Side-chain variants of a minibinder against deoxyribose-phosphate aldolase

The starting design was a 68-residue minibinder that laid two helices against deoxyribose-phosphate aldolase from Desulfotalea psychrophila. All structures and binding effects described here were computed rather than measured.

Target sequence: MNTIISPKEIALYIDHTLLKPEASPAAIRTLCAEAREYSFKTVCVNSCYVPLCVEELQACPVDVCSVVGFPLGAMLSSAKAYEAKLAVAAGADEIDMVINIGLLKAGELEAVRADIETVFAACGEADLKVIIETGLLSDAEKKSVCQICKEVGVAFVKTSTGFGHGGATVADVELMRAVVGERCKVKASGGVRNLADARALIAAGANRIGASAGIAIVNGEEVPPSR

Starting design: DYLRREIKKELKKLQDFLENAMRKGDERLAEEVGNVIFNAKRSARQHPKKLEKILNFLKGAVAYLRSQ

This is the structural model for those sequences.
């Protein structure tokens, strides 16, 4: 189809991600070098690696994204906010937080809102993306938290942590896009392994793709499955 | 520094144009804007002495796209 996004254009949507607990500084430097080479949108790392990414990327316009309260989201709001404040002070351009999933499932919507607002306030000028962990939520829960994100005015709603609860789906991106409209962007993440997946999610309304397989995606390759 | 921050601001504006072109199915505009972004990022990395020229080009591209 003539409207199919090219691999080169897809690169501009990619948050090049390394969040494994065993990631070393050398692996983070490699991540940054890859993001420079492929012109990815950002690198996405744990907060302790923000200073290293800022140093490695000062020569080019690749942004730095940090996760906070990741991946569980079950931390005190003040702790998530403090992690965000420190990451931004260290030079992060974007912050990805995880909601308190348990409070959402309990129907504690004002507590979920307060958690998001607390982290949002700590981000200052940095864009906040709110991970809802779609694989653990009903459609009603997805709609409720996306509506909260829209009302708070966060930059993005984001599908998944990639840590064991399913990944991005076209259906979820469409649902999230419909709720937030033009007020928020949508980041699809978790299990995005190839060019076809990235194309489908962008066509569904994703404005950003979070992926560790970014190079395979833009090269039109498949990430080999585990044996 | 100041020039790199300003370049990032212009690239963010162009990214919005790219996303809008993709949403509307304007594949020629999407390819053109995507190429501008990609080449500017490469040039800023490869030619640190040309950052002001790159910035001025990006501002012109944004201004042109806004006038359409």
């Amino acid at each position: 189809m003539n409207t199919i996004i090219s691999p080169k254009e897809i690169a501009l949507y990619i948050d090049h991600t390394l969040l494994k607990p065993e990631a070393s500084p050398a692996a983070i430097r490699t991540l940054c070098a890859e993001a420079r080479e492929y012109s990815f949108k950002t690198v996405c790392v744990n907060s302790c690696y923000v200073p290293l990414c800022v140093e490695e990327l000062q020569a080019c316009p690749v942004d730095v994204c940090s996760v906070v309260g990741f991946p569980l989201g079950a931390m005190l709001s003040s702790a998530k906010a403090y992690e965000a404040k420190l990451a931004v002070a260290a030079g992060a351009d974007e912050i990805d937080m995880v909601i308190n999933i348990g409070l959402l499932k309990a129907g504690e919507l004002e507590a979920v809102r307060a958690d998001i607002e607390t982290v949002f306030a700590a981000c200052g000028e940095a864009d906040l993306k709110v991970i809802i962990e779609t694989g653990l939520l009903s459609d009603a829960e997805k709609k409720s938290v996306c509506q909260i994100c829209k009302e708070v005015g966060v930059a993005f709603v984001k599908t998944s942590t990639g840590f064991g609860h399913g990944g991005a789906t076209v259906a979820d991106v469409e649902l999230m896009r419909a709720v937030v409209g033009e007020r928020c962007k949508v980041k699809a993440s978790g299990g995005v392994r190839n060019l076809a997946d990235a194309r489908a999610l962008i066509a569904a309304g994703a404005n950003r793709i979070g992926a560790s397989a970014g190079i395979a995606i833009v090269n039109g390759e498949e990430v080999p499955p585990s044996r | 520094d100041y020039l790199r921050r300003e370049i990032k601001k212009e690239l963010k504006k162009l990214q919005d144009f790219l996303e809008n072109a993709m949403r509307k199915g304007d594949e020629r505009l999407a390819e053109e804007v995507g190429n501008v972004i990609f080449n500017a990022k490469r040039s800023a990395r490869q030619h640190p002495k040309k950052l002001e020229k790159i910035l001025n080009f990006l501002k012109g591209a944004v201004a042109y796209l806004r006038s359409q």

Binder Ile7, Leu11 and Ala44 gathered around target loop residue Pro61, while binder Leu18 and Ile37 covered target Leu12. Along the binder's first helix, Lys8 formed salt bridges with target Asp63 and Asp93, Lys12 with target Asp127, and Asp16 and Glu19 with target Lys185. Each trial mutated the template, meaning the best binder up to that point.

Trial 1 introduced p.Glu27Leu + p.Arg42Tyr + p.Ala44Asn, which conferred greatly diminished predicted binding. These second-helix positions had faced target Thr3, Ser39 and Pro61, respectively. The variant could not be placed reliably, so its contacts offered no explanation.

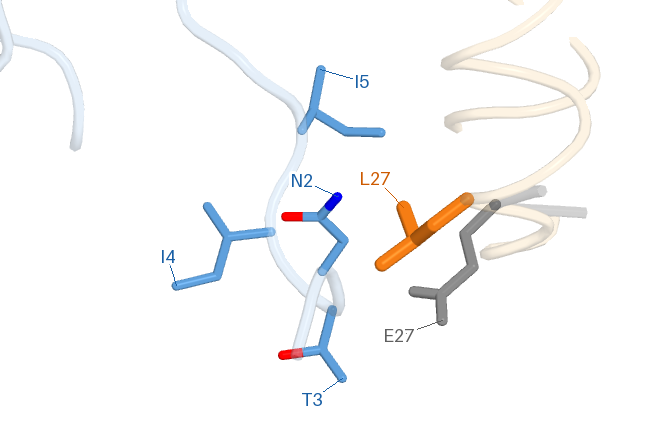
Binder p.Glu27Leu near target Asn2 to Ile5, with the old side chain gray, the new one orange and target residues blue. Only one of the repeated predictions is pictured each time, with dashes for its possible hydrogen bonds; the description keeps to bonds found in a majority of the models.

In trial 2, p.Ala44Ile was predicted to impair binding. Isoleucine still touched target Pro61, but binder Lys8 lost that proline and binder Lys12 lost its salt bridge. The bulkier, branched side chain may have shifted how the helices sat.

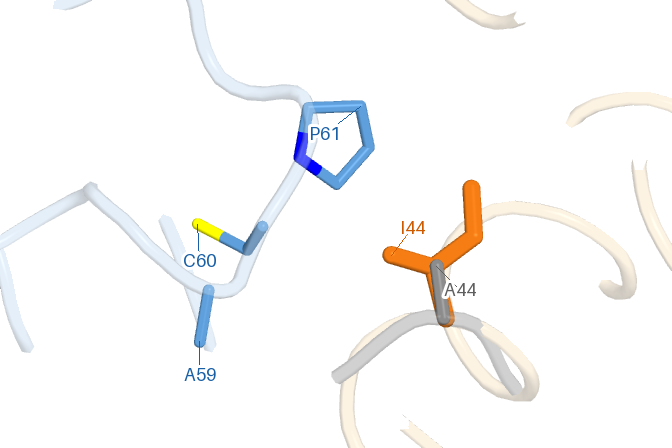
Binder p.Ala44Ile beside target Ala59, Cys60 and Pro61.

Given p.Asp16Trp + p.Gly25Asn + p.Ala44Tyr in trial 3, the binder was expected to bind worse. Tyr44 reached beyond target Pro61 to Ala59 and Cys60, but Trp16 gave up the salt bridge to target Lys185, and loop residue Asn25 only grazed the target. The lost charge pair was a plausible cause, though untested alone.

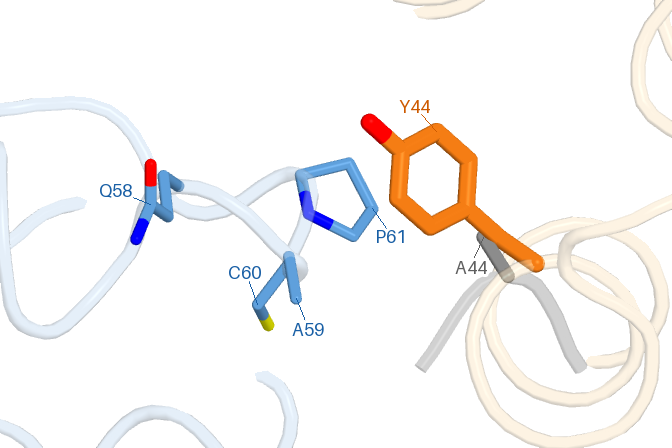
Binder p.Ala44Tyr beside target Gln58 to Pro61.

With p.Arg42His + p.Ala44Phe + p.Arg45Leu in trial 4, the binder was predicted to bind more avidly. Phe44 spread over target Ala59 to Pro61, position 45 moved from target Arg36 to Cys60, and position 42 lost a faint contact with target Ser39. Removing positive charge near target Arg36 may have helped, but the contributions could not be separated. This variant became the template.

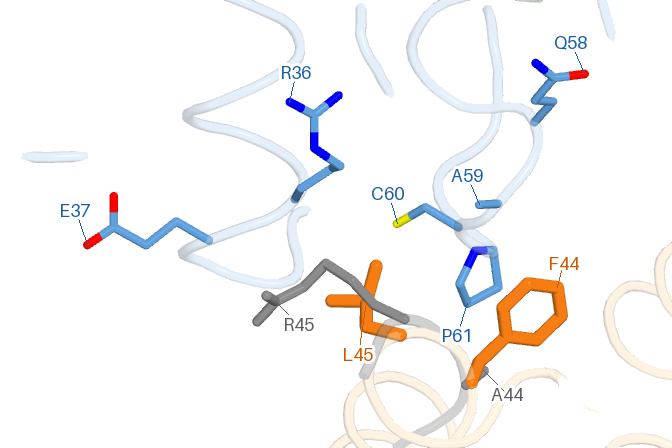
Binder p.Ala44Phe + p.Arg45Leu with target Arg36, Glu37 and Gln58 to Pro61.

In trial 5, modelling indicated that p.Met22Gln + p.Phe44Gln + p.Leu45Tyr severely weakened the interface. Met22 had rested against target Thr3, Ile5 and Glu9, and the other two against the target's Pro61 loop. No dependable arrangement emerged, perhaps because polar glutamines replaced nonpolar contacts at both ends of the site.

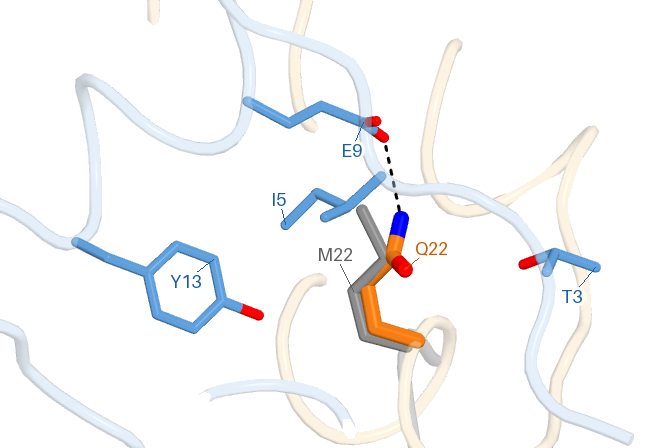
Binder p.Met22Gln with target Thr3, Ile5, Glu9 and Tyr13.

The p.Lys8Gly + p.Gly25Asn variant of trial 6 performed far worse than the template in the predictions, and its position on the target was uncertain. Glycine could not supply Lys8's salt bridges to target Asp63 and Asp93, and it tends to destabilize helices. Replacing Gly25, whose backbone had hydrogen-bonded to target Thr3, may also have mattered.

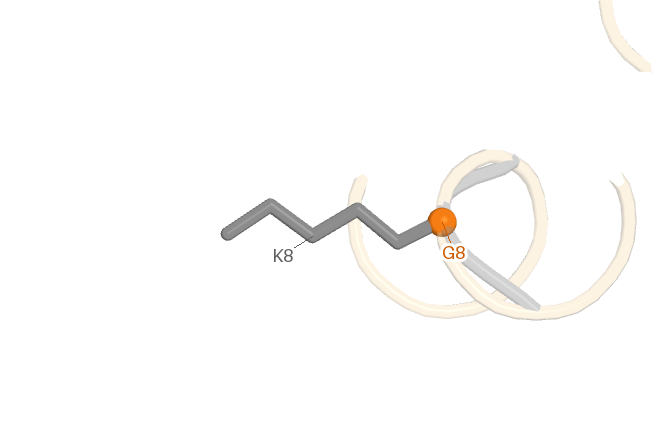
Binder p.Lys8Gly, with the old binder overlaid on the new pose and no target residue near enough to draw.

Judged against the template, p.Lys8Trp + p.Glu31His + p.Phe44Tyr in trial 7 conferred much poorer computed binding. No trustworthy complex remained in which to trace Glu31's backbone bond to target Glu9 or Phe44's loop contacts. As in trial 6, the charge at binder position 8 was gone, which suggested its importance without isolating it.

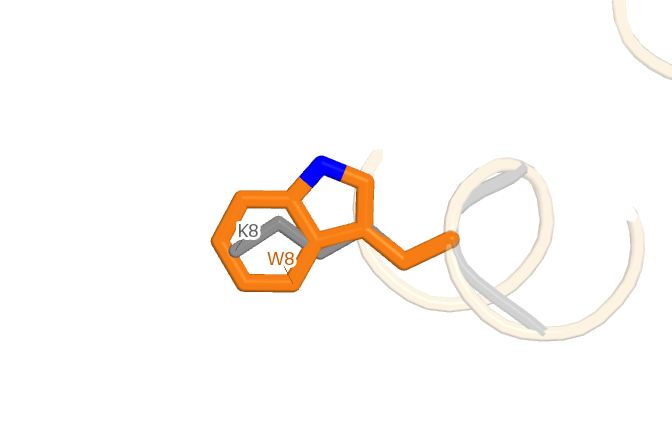
Binder p.Lys8Trp, with the old binder superimposed on the new pose and no target residue within drawing range.

In trial 8, p.Phe38Ile + p.Leu45Gln was predicted to improve binding. Position 38 kept target Lys8 but exchanged target Ser39 for Leu12, a seemingly better partner for a nonpolar side chain. Gln45 lay against target Cys60 as leucine had. Both mutations were carried forward, with the credit unresolved.

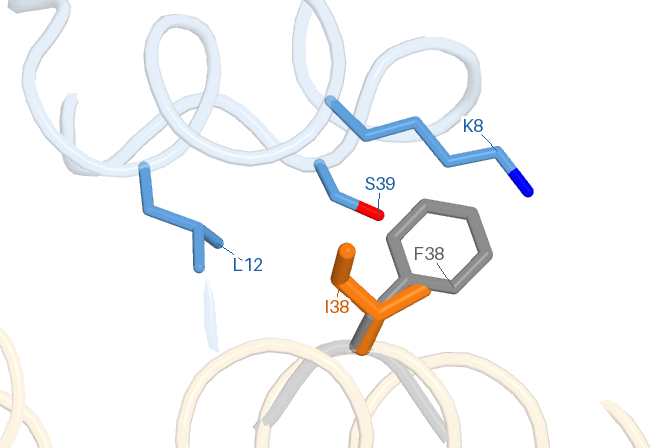
Binder p.Phe38Ile with target Lys8, Leu12 and Ser39.

Given p.Gln45Ile in trial 9, the binder was expected to bind about as before. Isoleucine kept target Cys60 and added Pro61, while binder Lys8 lost contact with that proline. Extra hydrophobicity here apparently brought no net benefit, and Gln45 stayed.

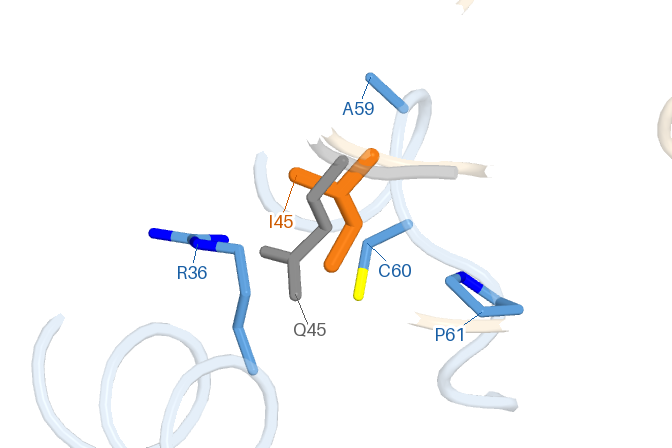
Binder p.Gln45Ile with target Arg36 and Ala59 to Pro61.

With p.Lys8Arg + p.Lys12Tyr + p.Gln45Tyr in trial 10, the binder was predicted to bind less avidly. Arg8 preserved the salt bridges but left target Pro61. Tyr12 traded the bridge to target Asp127 for hydrogen bonds to target Lys41, Asp63 and Glu94, and Tyr45 shifted from target Cys60 to Arg36 and Ala59. The new contacts seemingly did not repay those surrendered.

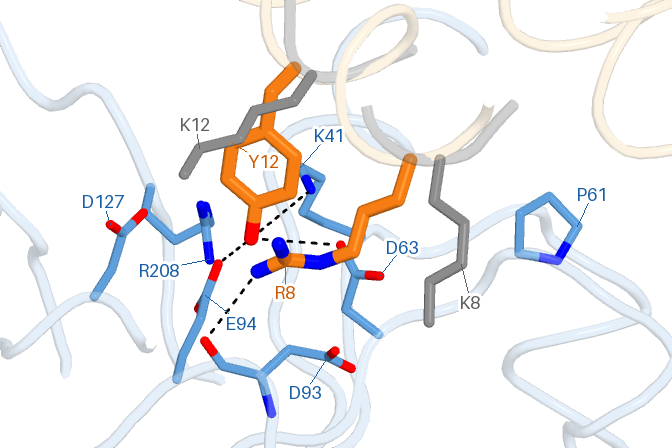
Binder p.Lys8Arg + p.Lys12Tyr with target Lys41, Pro61, Asp63, Asp93, Glu94 and Asp127.

In trial 11, modelling indicated that p.Arg4Ser left the strength of the interface about unchanged. Serine dropped the hydrogen bond to the target Gln58 backbone, and binder Lys8 lost its bridge to target Asp93. New contacts elsewhere, including binder Gln45 against target Pro61, may have compensated. The template kept Arg4.

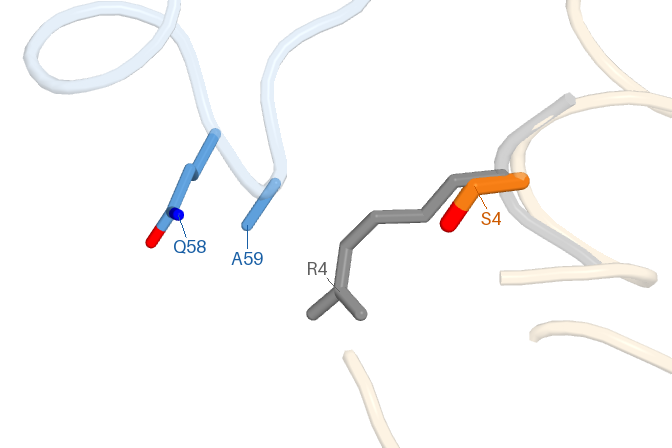
Binder p.Arg4Ser near target Gln58 and Ala59.

The p.Phe44Ala variant of trial 12 performed better than the template in the predictions and replaced it. The restored alanine touched only target Pro61, giving up Ala59 and Cys60, while binder Lys41 regained a hydrogen bond to the target Phe40 backbone. A small residue may have let the helix settle better, consistent with trial 2. The predicted gain in trial 4 therefore probably came from its other mutations.

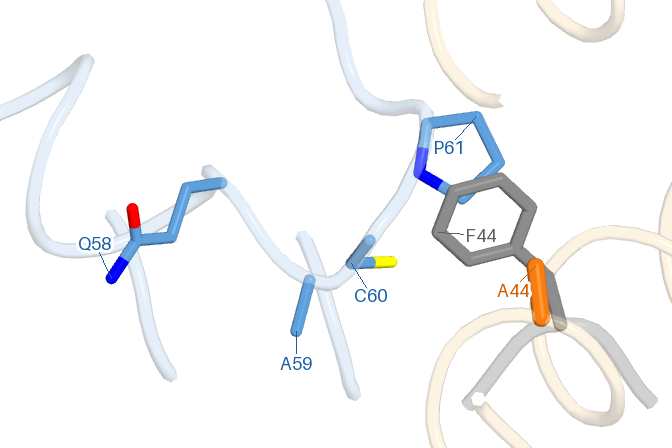
Binder p.Phe44Ala beside target Gln58 to Pro61.

Judged against this template, p.Glu27Ala in trial 13 conferred essentially no change in predicted binding and was not retained. Its contact moved from target Thr3 to Asn2, suggesting that the target's N-terminal segment had little need of the carboxylate.

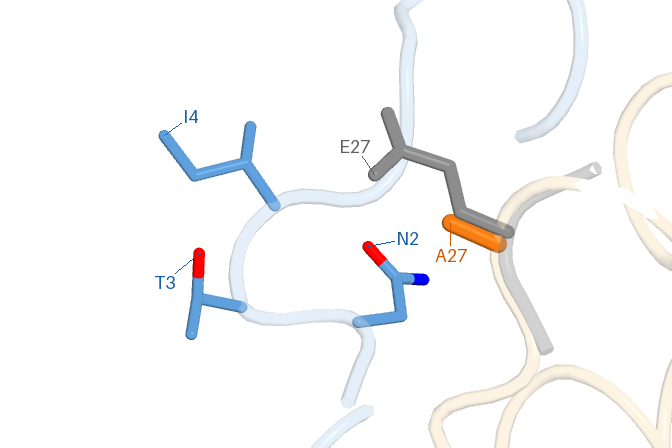
Binder p.Glu27Ala near target Asn2, Thr3 and Ile4.

In trial 14, p.Met22Tyr was expected to impair binding. Tyrosine kept methionine's contacts with target Thr3 and Ile5, hydrogen-bonded to their backbones, and reached target Ile4 and Ile202. These added contacts did not explain the decline, although binder Gln45 moved from target Cys60 to Arg36, hinting at a wider shift.

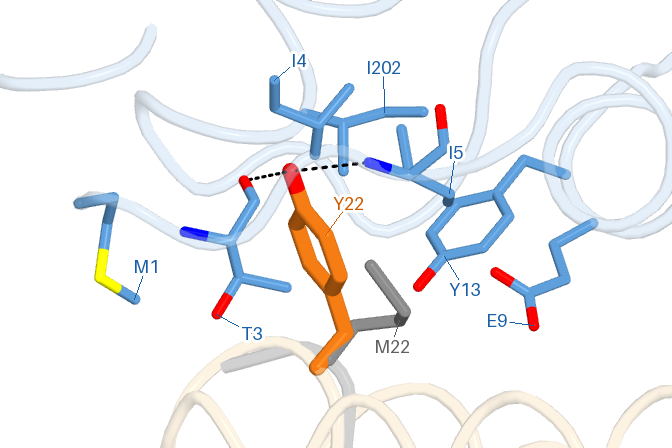
Binder p.Met22Tyr with target Thr3 to Ile5, Glu9, Tyr13 and Ile202.

Given p.Met22Val + p.Glu27Ala + p.Gly34Ala in trial 15, the binder was expected to bind better. Val22 kept only target Ile5, Ala27 skimmed target Thr3 and Glu9, and Ala34 lightly met target Glu9 and Leu12. These sparse contacts gave no clear explanation, but replacing glycine with alanine may have steadied the second helix. All three mutations entered the template.

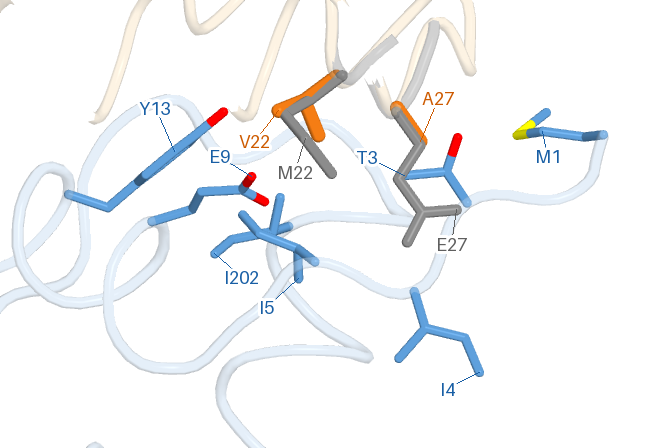
Binder p.Met22Val + p.Glu27Ala with target Thr3 to Ile5, Glu9 and Tyr13.

With p.Arg4Met + p.Ile38Leu + p.His42Arg in trial 16, the binder was predicted to bind much as before. Met4 replaced hydrogen bonds to the target backbone with packing along target Ala59 to Pro61. Leu38 kept isoleucine's partners, and Arg42 lost histidine's hydrogen bond to target Ser39. Gains and losses may have balanced, and the template stood.

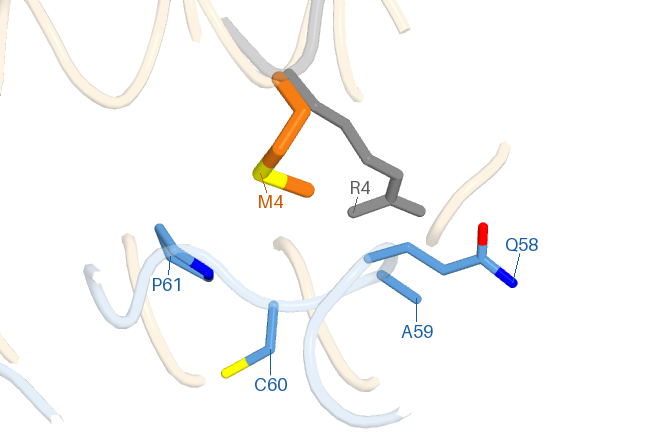
Binder p.Arg4Met beside target Gln58 to Pro61.

In trial 17, modelling indicated that p.Arg4Phe + p.Asp16Gln + p.Ala44Glu weakened the interface. Phe4 lay along target Gln58 to Pro61 without arginine's hydrogen bonds, Gln16 reduced the salt bridge with target Lys185 to a hydrogen bond, and Glu44 lost hold of target Pro61. The latter two changes echoed trials 3 and 2, but neither was tested alone.

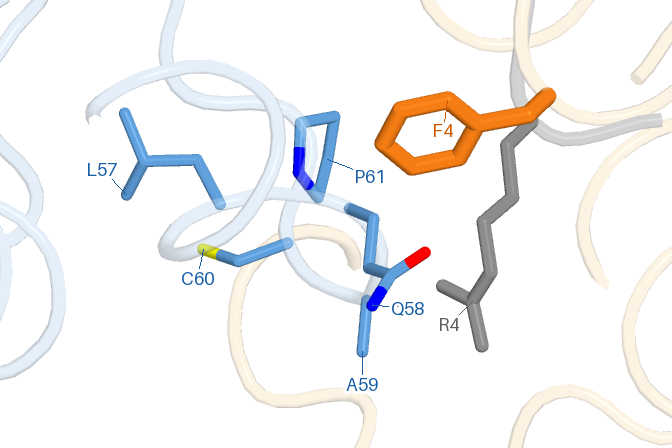
Binder p.Arg4Phe beside target Leu57 to Pro61.

The best design was therefore that of trial 15, which ranked far above the start and had a confidently predicted interface. It carried p.Met22Val + p.Glu27Ala + p.Gly34Ala + p.Phe38Ile + p.Arg42His + p.Arg45Gln.

Final design: DYLRREIKKELKKLQDFLENAVRKGDARLAEEVANVIINAKHSAQQHPKKLEKILNFLKGAVAYLRSQ

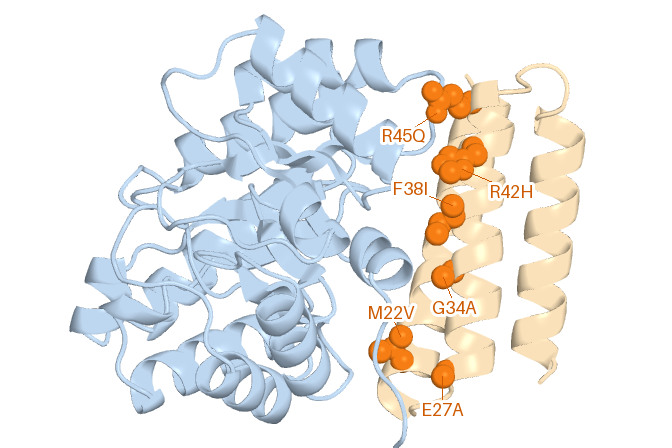
The final complex, with the target pale blue, the binder pale orange and side chains that differ from the start as orange spheres.

Overall, the predictions favored nonpolar cover of two target sites: Pro61, by binder Ile7, Leu11 and a small Ala44, and Leu12, by binder Leu18, Ile37 and an aliphatic residue at 38. They also favored keeping complementary charges, with binder Lys8 and Lys12 facing the target's aspartates and binder Asp16 and Glu19 facing target Lys185. Several of these positions were never varied, and others changed only in combination. Compact Val22 and helix-favoring Ala34 belonged to a favorable set, while binder positions 4, 27 and 45 tolerated some substitution. The changes to avoid, by these predictions, were added bulk at 44, tyrosine at 22 and combinations that removed the charge at 8, 12 or 16, even when the new side chains touched more of the target.